Client: What is the target, and where does the binder sit?

Consultant: It is the cell division protein ZapA from Eubacteriales. The site spans a strand edge and neighbouring helical surfaces.

Client: The target sequence is: MSEEETYKATVRIYGEPYTIKGAVPPEHMQAVAALVDERMEQISRKAPHLSISKVAVLASFHLAHDLMKIQEDYDDLIKLLEDSHASKITNP

The starting minibinder, 78 residues long, is: SSLPIFKVELDPKQAGTKLGRTILLLLQLAFALFEPDPEKRREAMRTIVRELAKINGIPPEEAERIIEALERSFSSSS

The two are predicted to dock like this:
Amino acid sequence: MSEEETYKATVRIYGEPYTIKGAVPPEHMQAVAALVDERMEQISRKAPHLSISKVAVLASFHLAHDLMKIQEDYDDLIKLLEDSHASKITNP
Amino acid sequence: SSLPIFKVELDPKQAGTKLGRTILLLLQLAFALFEPDPEKRREAMRTIVRELAKINGIPPEEAERIIEALERSFSSSS
Repeated sequence: MSEEETYKATVRIYGEPYTIKGAVPPEHMQAVAALVDERMEQISRKAPHLSISKVAVLASFHLAHDLMKIQEDYDDLIKLLEDSHASKITNP
Repeated sequence: SSLPIFKVELDPKQAGTKLGRTILLLLQLAFALFEPDPEKRREAMRTIVRELAKINGIPPEEAERIIEALERSFSSSS
């Protein structure tokens, strides 16, 4: 029951408030929003002339890049750790 | 034309703007970082890039080139 509950939070991204709703804890919503905000601010610092819309699009492509790289590295690390420990747990 | 790839949505007023829809897609990409299945993460990336292209008037064939370039950046050695 509570696992399917919807939460609502107001987060701030690039100086604007956004109301988010979903089956995700509010603290997770805040963490994700902070990541998005940081990426947009990083782009804005490098290219201060860009409109907020262009900054958001570029941040999307940067996150897509990170997602591809992070998922490969993360899965390899977890698999390596699991192979080191979990493979010795199997019993007939 | 808001497409909640994961179980999160924006308030309808905010989702009604191009910026709001782009922010939603940004949020969904960031949520995908917490998805442990790499296949699901790749599919989320593809779906979200296609939606970003649609919202910004980028032709579908160009969206596919962006996806291909993203994947090539990490897999071109194979």

How are mutations judged?

Consultant: Every structure and outcome is computed, and nothing is measured in a lab. Each round is compared with the reference, the best design so far.

Client: What does I23L/L52Y do?

Consultant: It is expected to reduce affinity sharply. In the starting design, binder Ile23 rests against target Ile13, Tyr18 and Met40, and binder Leu52 against target Ser60. The variant cannot be placed reliably. Altered branching or the larger ring may spoil the fit.

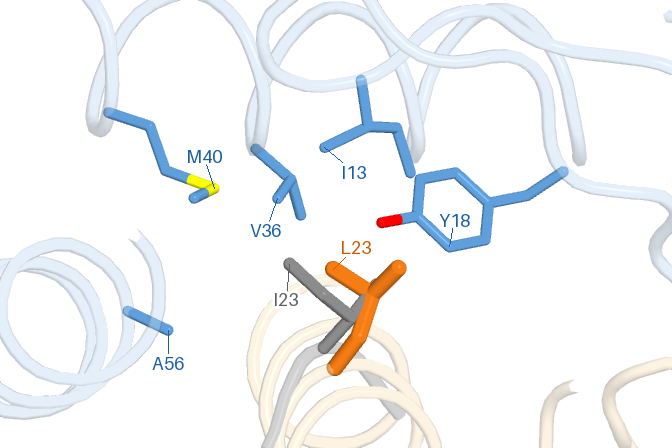
I23L near target Ile13, Tyr18 and Met40, with the old side chain gray, the new one orange and target residues blue. Dashes in these pictures mark polar contacts in a single prediction; the description keeps to bonds found in a majority of the models.

Client: And L26K/L27K/A30S?

Consultant: A large loss of affinity is expected, with no dependable binding arrangement. Binder Leu26 normally covers target Val36, Met40 and their neighbours, while binder Leu27 meets target Ile13 and Ile20. Burying lysine charges in this greasy patch is probably costly, though the serine may contribute.

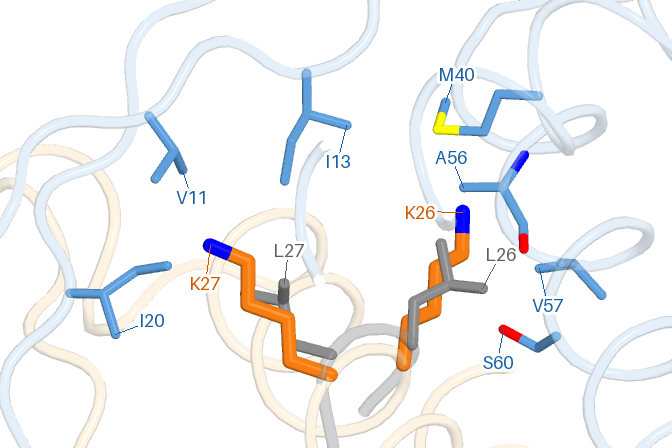
L26K/L27K laid onto the earlier design's pose, near target Ile13, Ile20 and Met40.

Client: What about L29M/F34Y?

Consultant: This pair is expected to enhance affinity and becomes the reference. Binder Leu29 touches target Ser60 and Leu63, whereas methionine reaches Leu63, Ala64 and Leu67, so its flexible chain may follow that helix better. Binder Tyr34 keeps the old ring's contacts with target His28 and Val32. Neither mutation can be credited alone.

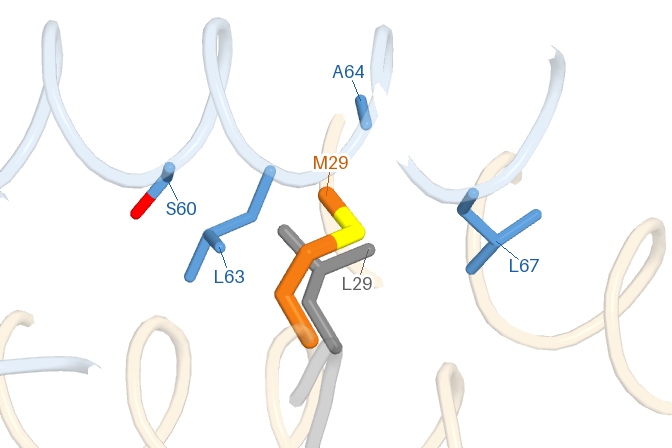
L29M beside target Ser60, Leu63, Ala64 and Leu67.

Client: How does L10F/F74L fare?

Consultant: It is expected to reduce affinity. Binder position 10 keeps target Ile20 but loses Tyr18, and binder position 74 trades target His65 for Glu72. Leucine may be a poor substitute for a ring lying against histidine.

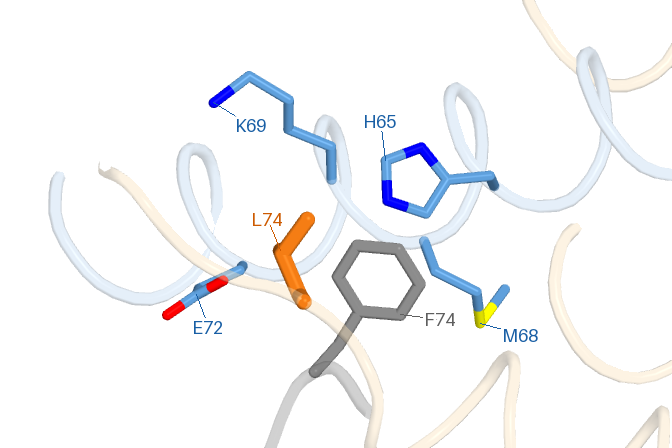
F74L beside target His65, Met68, Lys69 and Glu72.

Client: And G16K/L26A/P38R?

Consultant: Enhanced affinity is expected, and all three mutations join the reference. Binder Ala26 keeps only target Val36 from leucine's broad footprint, but binder Thr22 gains target Ala56 and binder Leu27 gains target Val32 and Ala33. A small nonpolar residue may let its neighbours settle closer. Binder Lys16 and Arg38 make no lasting contact, though they could still contribute.

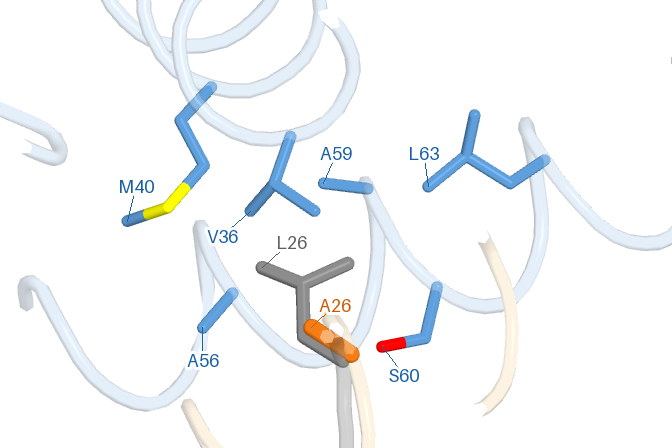
L26A among target Val36, Met40, Ala56 and Ser60.

Client: What happens with F31L/S73E?

Consultant: Predicted affinity is about the same, so the reference stays. Binder Leu31 holds target Val24 and Val32 while letting go of His28, suggesting that an aliphatic chain suffices. Binder position 73 loses its hydrogen bond to target Glu72 without evident cost.

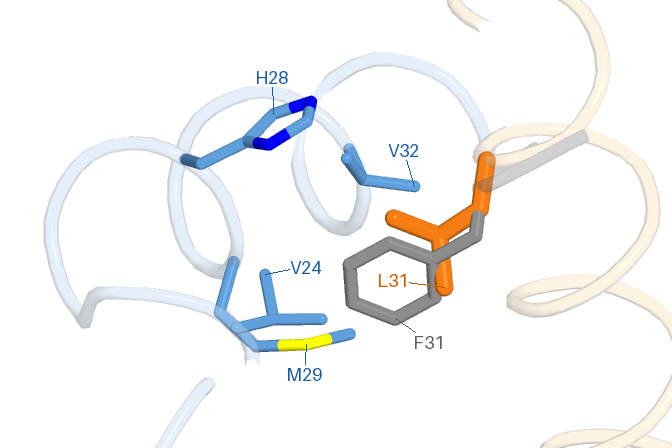
F31L near target Val24, His28 and Val32.

Client: And F31P/S73R?

Consultant: That is expected to reduce affinity. Binder Pro31 retains only target Val32, and binder Arg73 loses the hydrogen bond to target Glu72. Proline is short and lacks the backbone hydrogen a helix uses, which may explain why nearby binder Leu27 and Met29 also lose contacts.

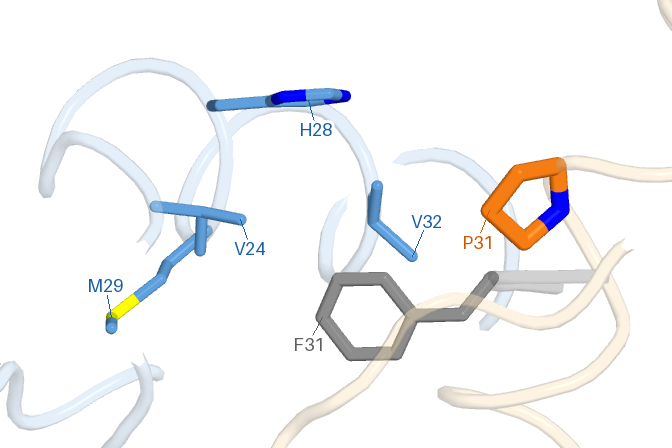
F31P near target Val24, His28 and Val32.

Client: Where does T22F/A26S/V49W lead?

Consultant: It is expected to reduce affinity drastically. In the reference, binder Thr22 sits against target Ala56 and Val57, binder Ala26 against target Val36, and binder Val49 against target Phe61. The variant finds no convincing placement. The two large rings may not fit, and serine's hydroxyl may suit a nonpolar patch poorly.

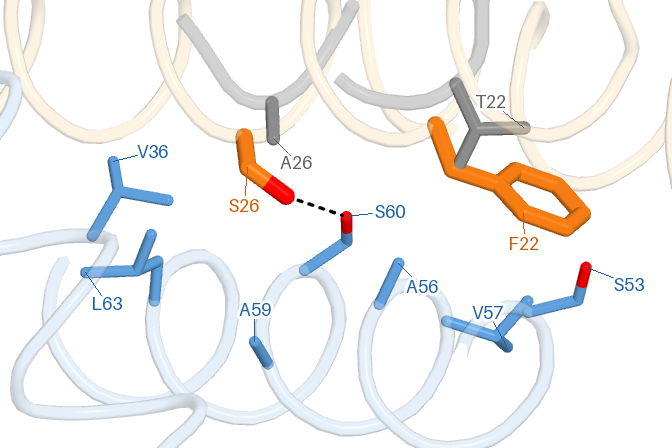
T22F/A26S near target Val36, Ala56, Val57 and Ser60.

Client: What of E9Y/L25K/N56Y?

Consultant: Little change in affinity is expected, and none is kept. Binder position 9 bonds to target Lys21 backbone to backbone, which tyrosine also manages. Binder position 25 still only grazes target Ser60, and binder Tyr56 meets target Val57 as asparagine does.

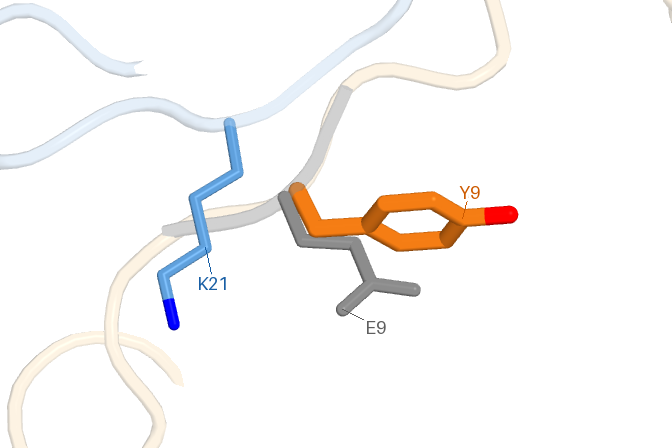
E9Y beside target Lys21.

Client: How about F31P/S73L?

Consultant: Expected affinity falls steeply. Binder Pro31 again gives up target Val24 and His28, and binder Leu73 finds no stable partner. Only position 73 distinguishes this from the earlier proline variant, so leucine seems less suitable than arginine there, perhaps because the surroundings are polar.

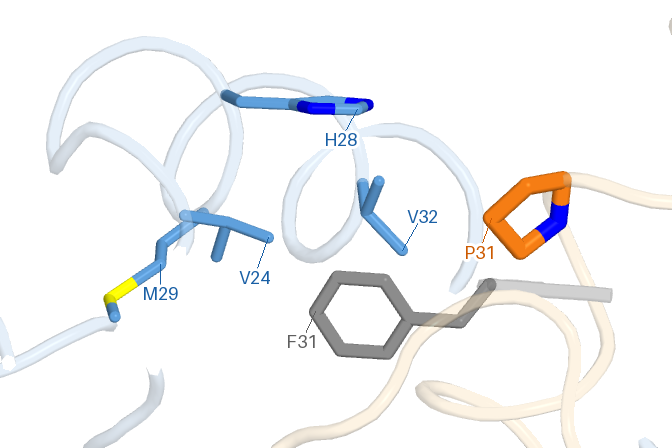
F31P beside target Val24, His28, Met29 and Val32.

Client: And S1Y/A26L/L52W?

Consultant: These are expected to reduce affinity greatly. Binder Leu26 regains target Met40, Ala56 and their neighbours, yet binder Leu27 loses target Val32. Binder Trp52 presses on target Val57 and Phe61, which leucine only brushes, while binder Tyr1 stays free. The added bulk may hold the helices apart.

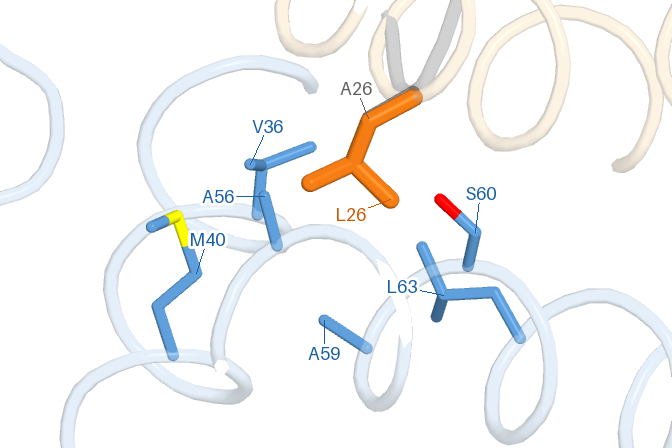
A26L among target Val36, Met40, Ala56 and Leu63.

Client: What does E9W/A30I/S73W give?

Consultant: Much lower predicted affinity. Binder Trp9 keeps the backbone bond to target Lys21, and binder Trp73 swaps target Glu72 for His65 and Met68. Binder Ile30 adds target Val32 to Leu63, but binder Met29, Leu33 and Tyr34 each lose a packing partner, which hints at crowding.

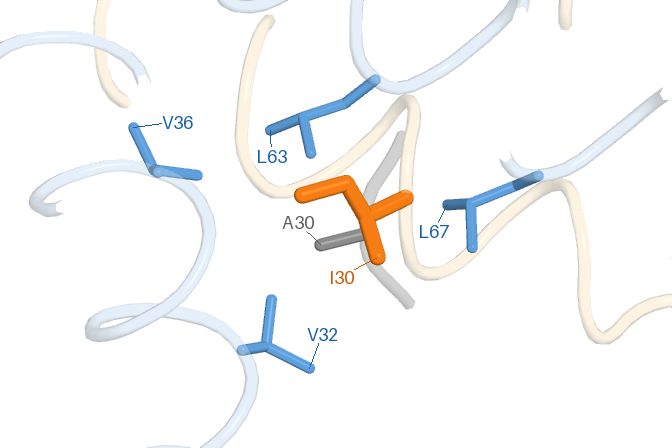
A30I among target Val32, Val36, Leu63 and Leu67.

Client: And A26M/L33M/N56S?

Consultant: A reduction in affinity is expected. Binder Met26 spreads over the patch around target Met40, binder Met33 adds target Leu35, Leu63 and Ile70, and binder Ser56 nearly loses target Val57. Broader contact need not mean a better fit, and position 26 may again be overfilled.

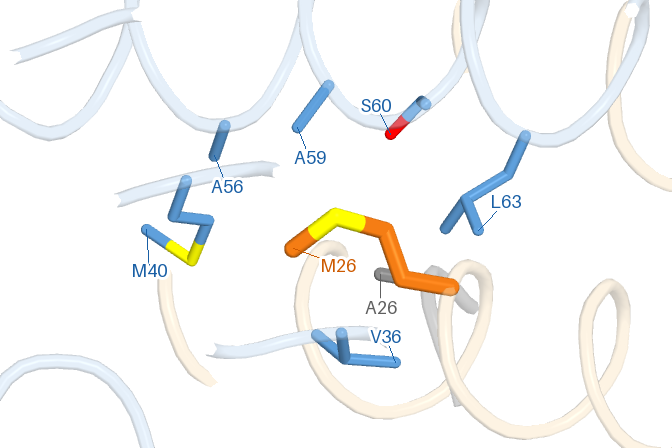
A26M among target Val36, Met40, Ala56 and Leu63.

Client: What about F31L/S76A?

Consultant: Affinity is predicted to hold steady, leaving the reference unchanged. Binder Leu31 keeps target Val24 and Val32 and exchanges His28 for Met29, apparently an adequate hydrophobic fit. Binder position 76 stays off the interface.

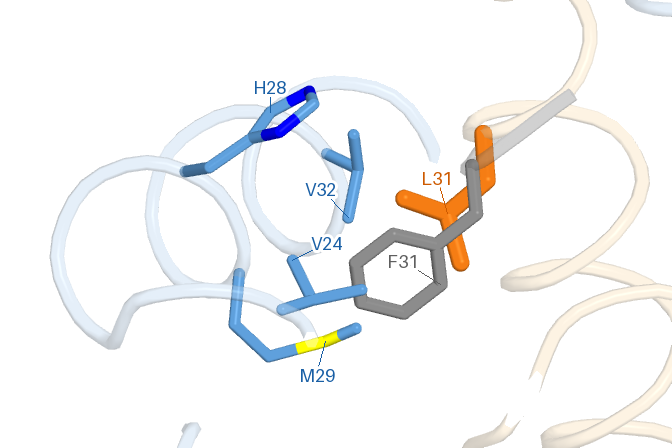
F31L near target Val24, Met29 and Val32.

Client: And Q14M/L25N/A26V?

Consultant: This round is expected to reduce affinity. Binder Gln14 hydrogen-bonds to the backbone of target Pro17 and Thr19; methionine lacks the amide and keeps only target Tyr18. Binder Asn25 makes no regular contact, and binder Val26 adds target Ala56 and Ser60. Lost bonds or extra bulk could be responsible.

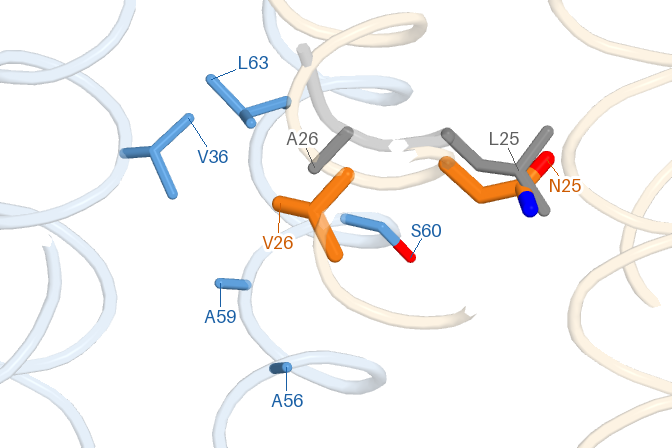
A26V/L25N near target Val36, Ala56 and Ser60.

Client: How does T22W/I58N/F74V do?

Consultant: Predicted affinity drops heavily, and the binder shifts. Its Trp22 leaves target Ala56 and reaches Ser60 and Phe61, while binder Val49 and Ile66 lose that phenylalanine, possibly displaced by the indole. Binder Asn58 has no steady partner, and binder Val74 moves from target Met68 to Asp75.

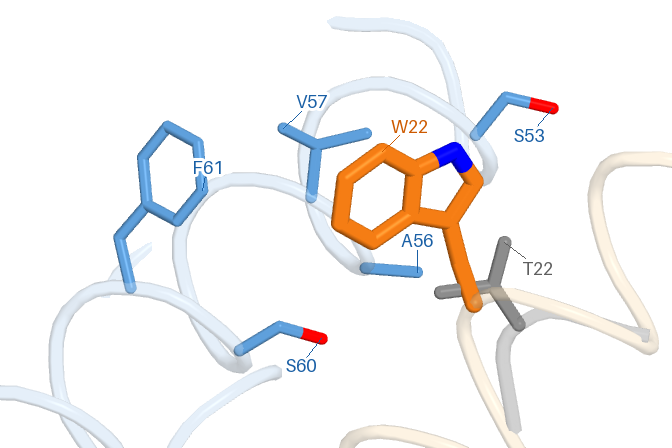
T22W near target Ala56, Val57, Ser60 and Phe61.

Client: And L10N/V49Y/I58W?

Consultant: It is expected to reduce affinity severely, and no trustworthy complex emerges. In the reference, binder Leu10 covers target Tyr18, while binder Val49 meets target Phe61 with binder Ile58 close by. Losing a hydrophobic contact and crowding Phe61 with rings are both plausible causes.

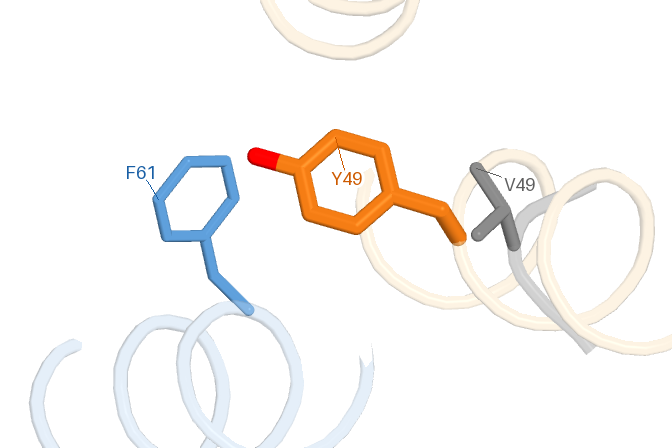
V49Y beside target Phe61.

Client: What follows from V8L/F31L/S73E?

Consultant: No real change in expected affinity, so the reference stands. Binder Leu8 keeps target Ile20 and trades Val24 for Met29, binder Leu31 retains phenylalanine's partners, and binder Glu73 disengages. The hydrophobic cover seems preserved.

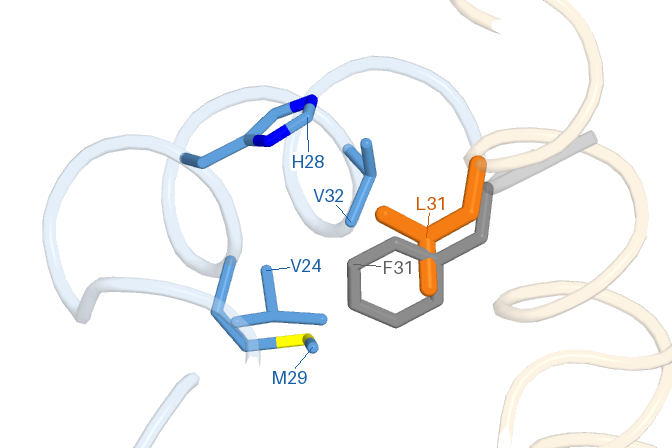
F31L beside target Val24, His28 and Val32.

Client: And K13E/S73E?

Consultant: It is expected to leave affinity much as it is. Binder position 13 has no consistent contact with either charge, and binder Glu73 hydrogen-bonds to target His65 instead of Glu72, perhaps an even exchange.

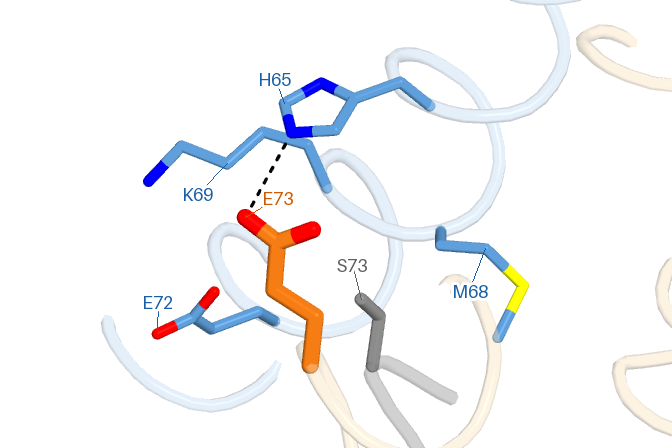
S73E near target His65 and Glu72.

Client: Which design comes out best?

Consultant: The one carrying L29M/F34Y and G16K/L26A/P38R, with a confidently modelled interface and far higher expected affinity than the start. Its sequence is: SSLPIFKVELDPKQAKTKLGRTILLALQMAFALYEPDREKRREAMRTIVRELAKINGIPPEEAERIIEALERSFSSSS

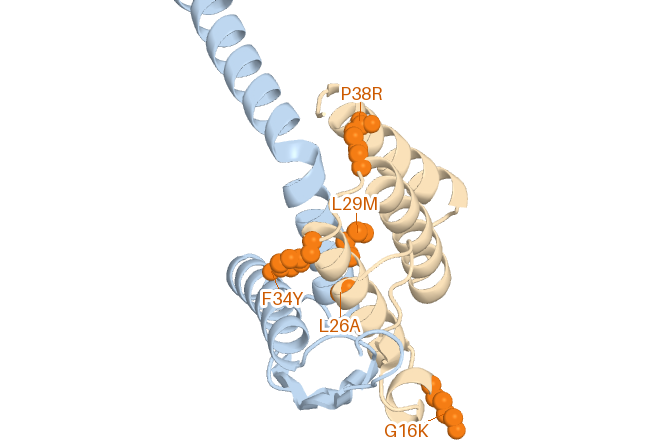
The final complex, with the target pale blue, the binder pale orange and side chains that differ from the start as orange spheres.

Client: So what does this target want from a binder?

Consultant: The predictions favor backbone pairing from binder positions 9 and 11 to target Lys21 and Thr19, supported by the amide of binder Gln14. They also favor a hydrophobic helix face: binder Ile23 and Leu27 around target Ile13, binder Met29 along target Leu63 and Ala64, and phenylalanine or leucine at 31 with a ring at 34 over target Val32. Binder Val49 and Ile66 supply modest nonpolar side chains against target Phe61.

Small residues look preferable at binder positions 22, 26 and 30, especially alanine at 26, while 73 accepts serine or glutamate. The predictions disfavor lysines at 26 and 27, proline at 31 and large rings at 22, 49 or 52, though these mutations all come in combinations, so individual blame remains an inference.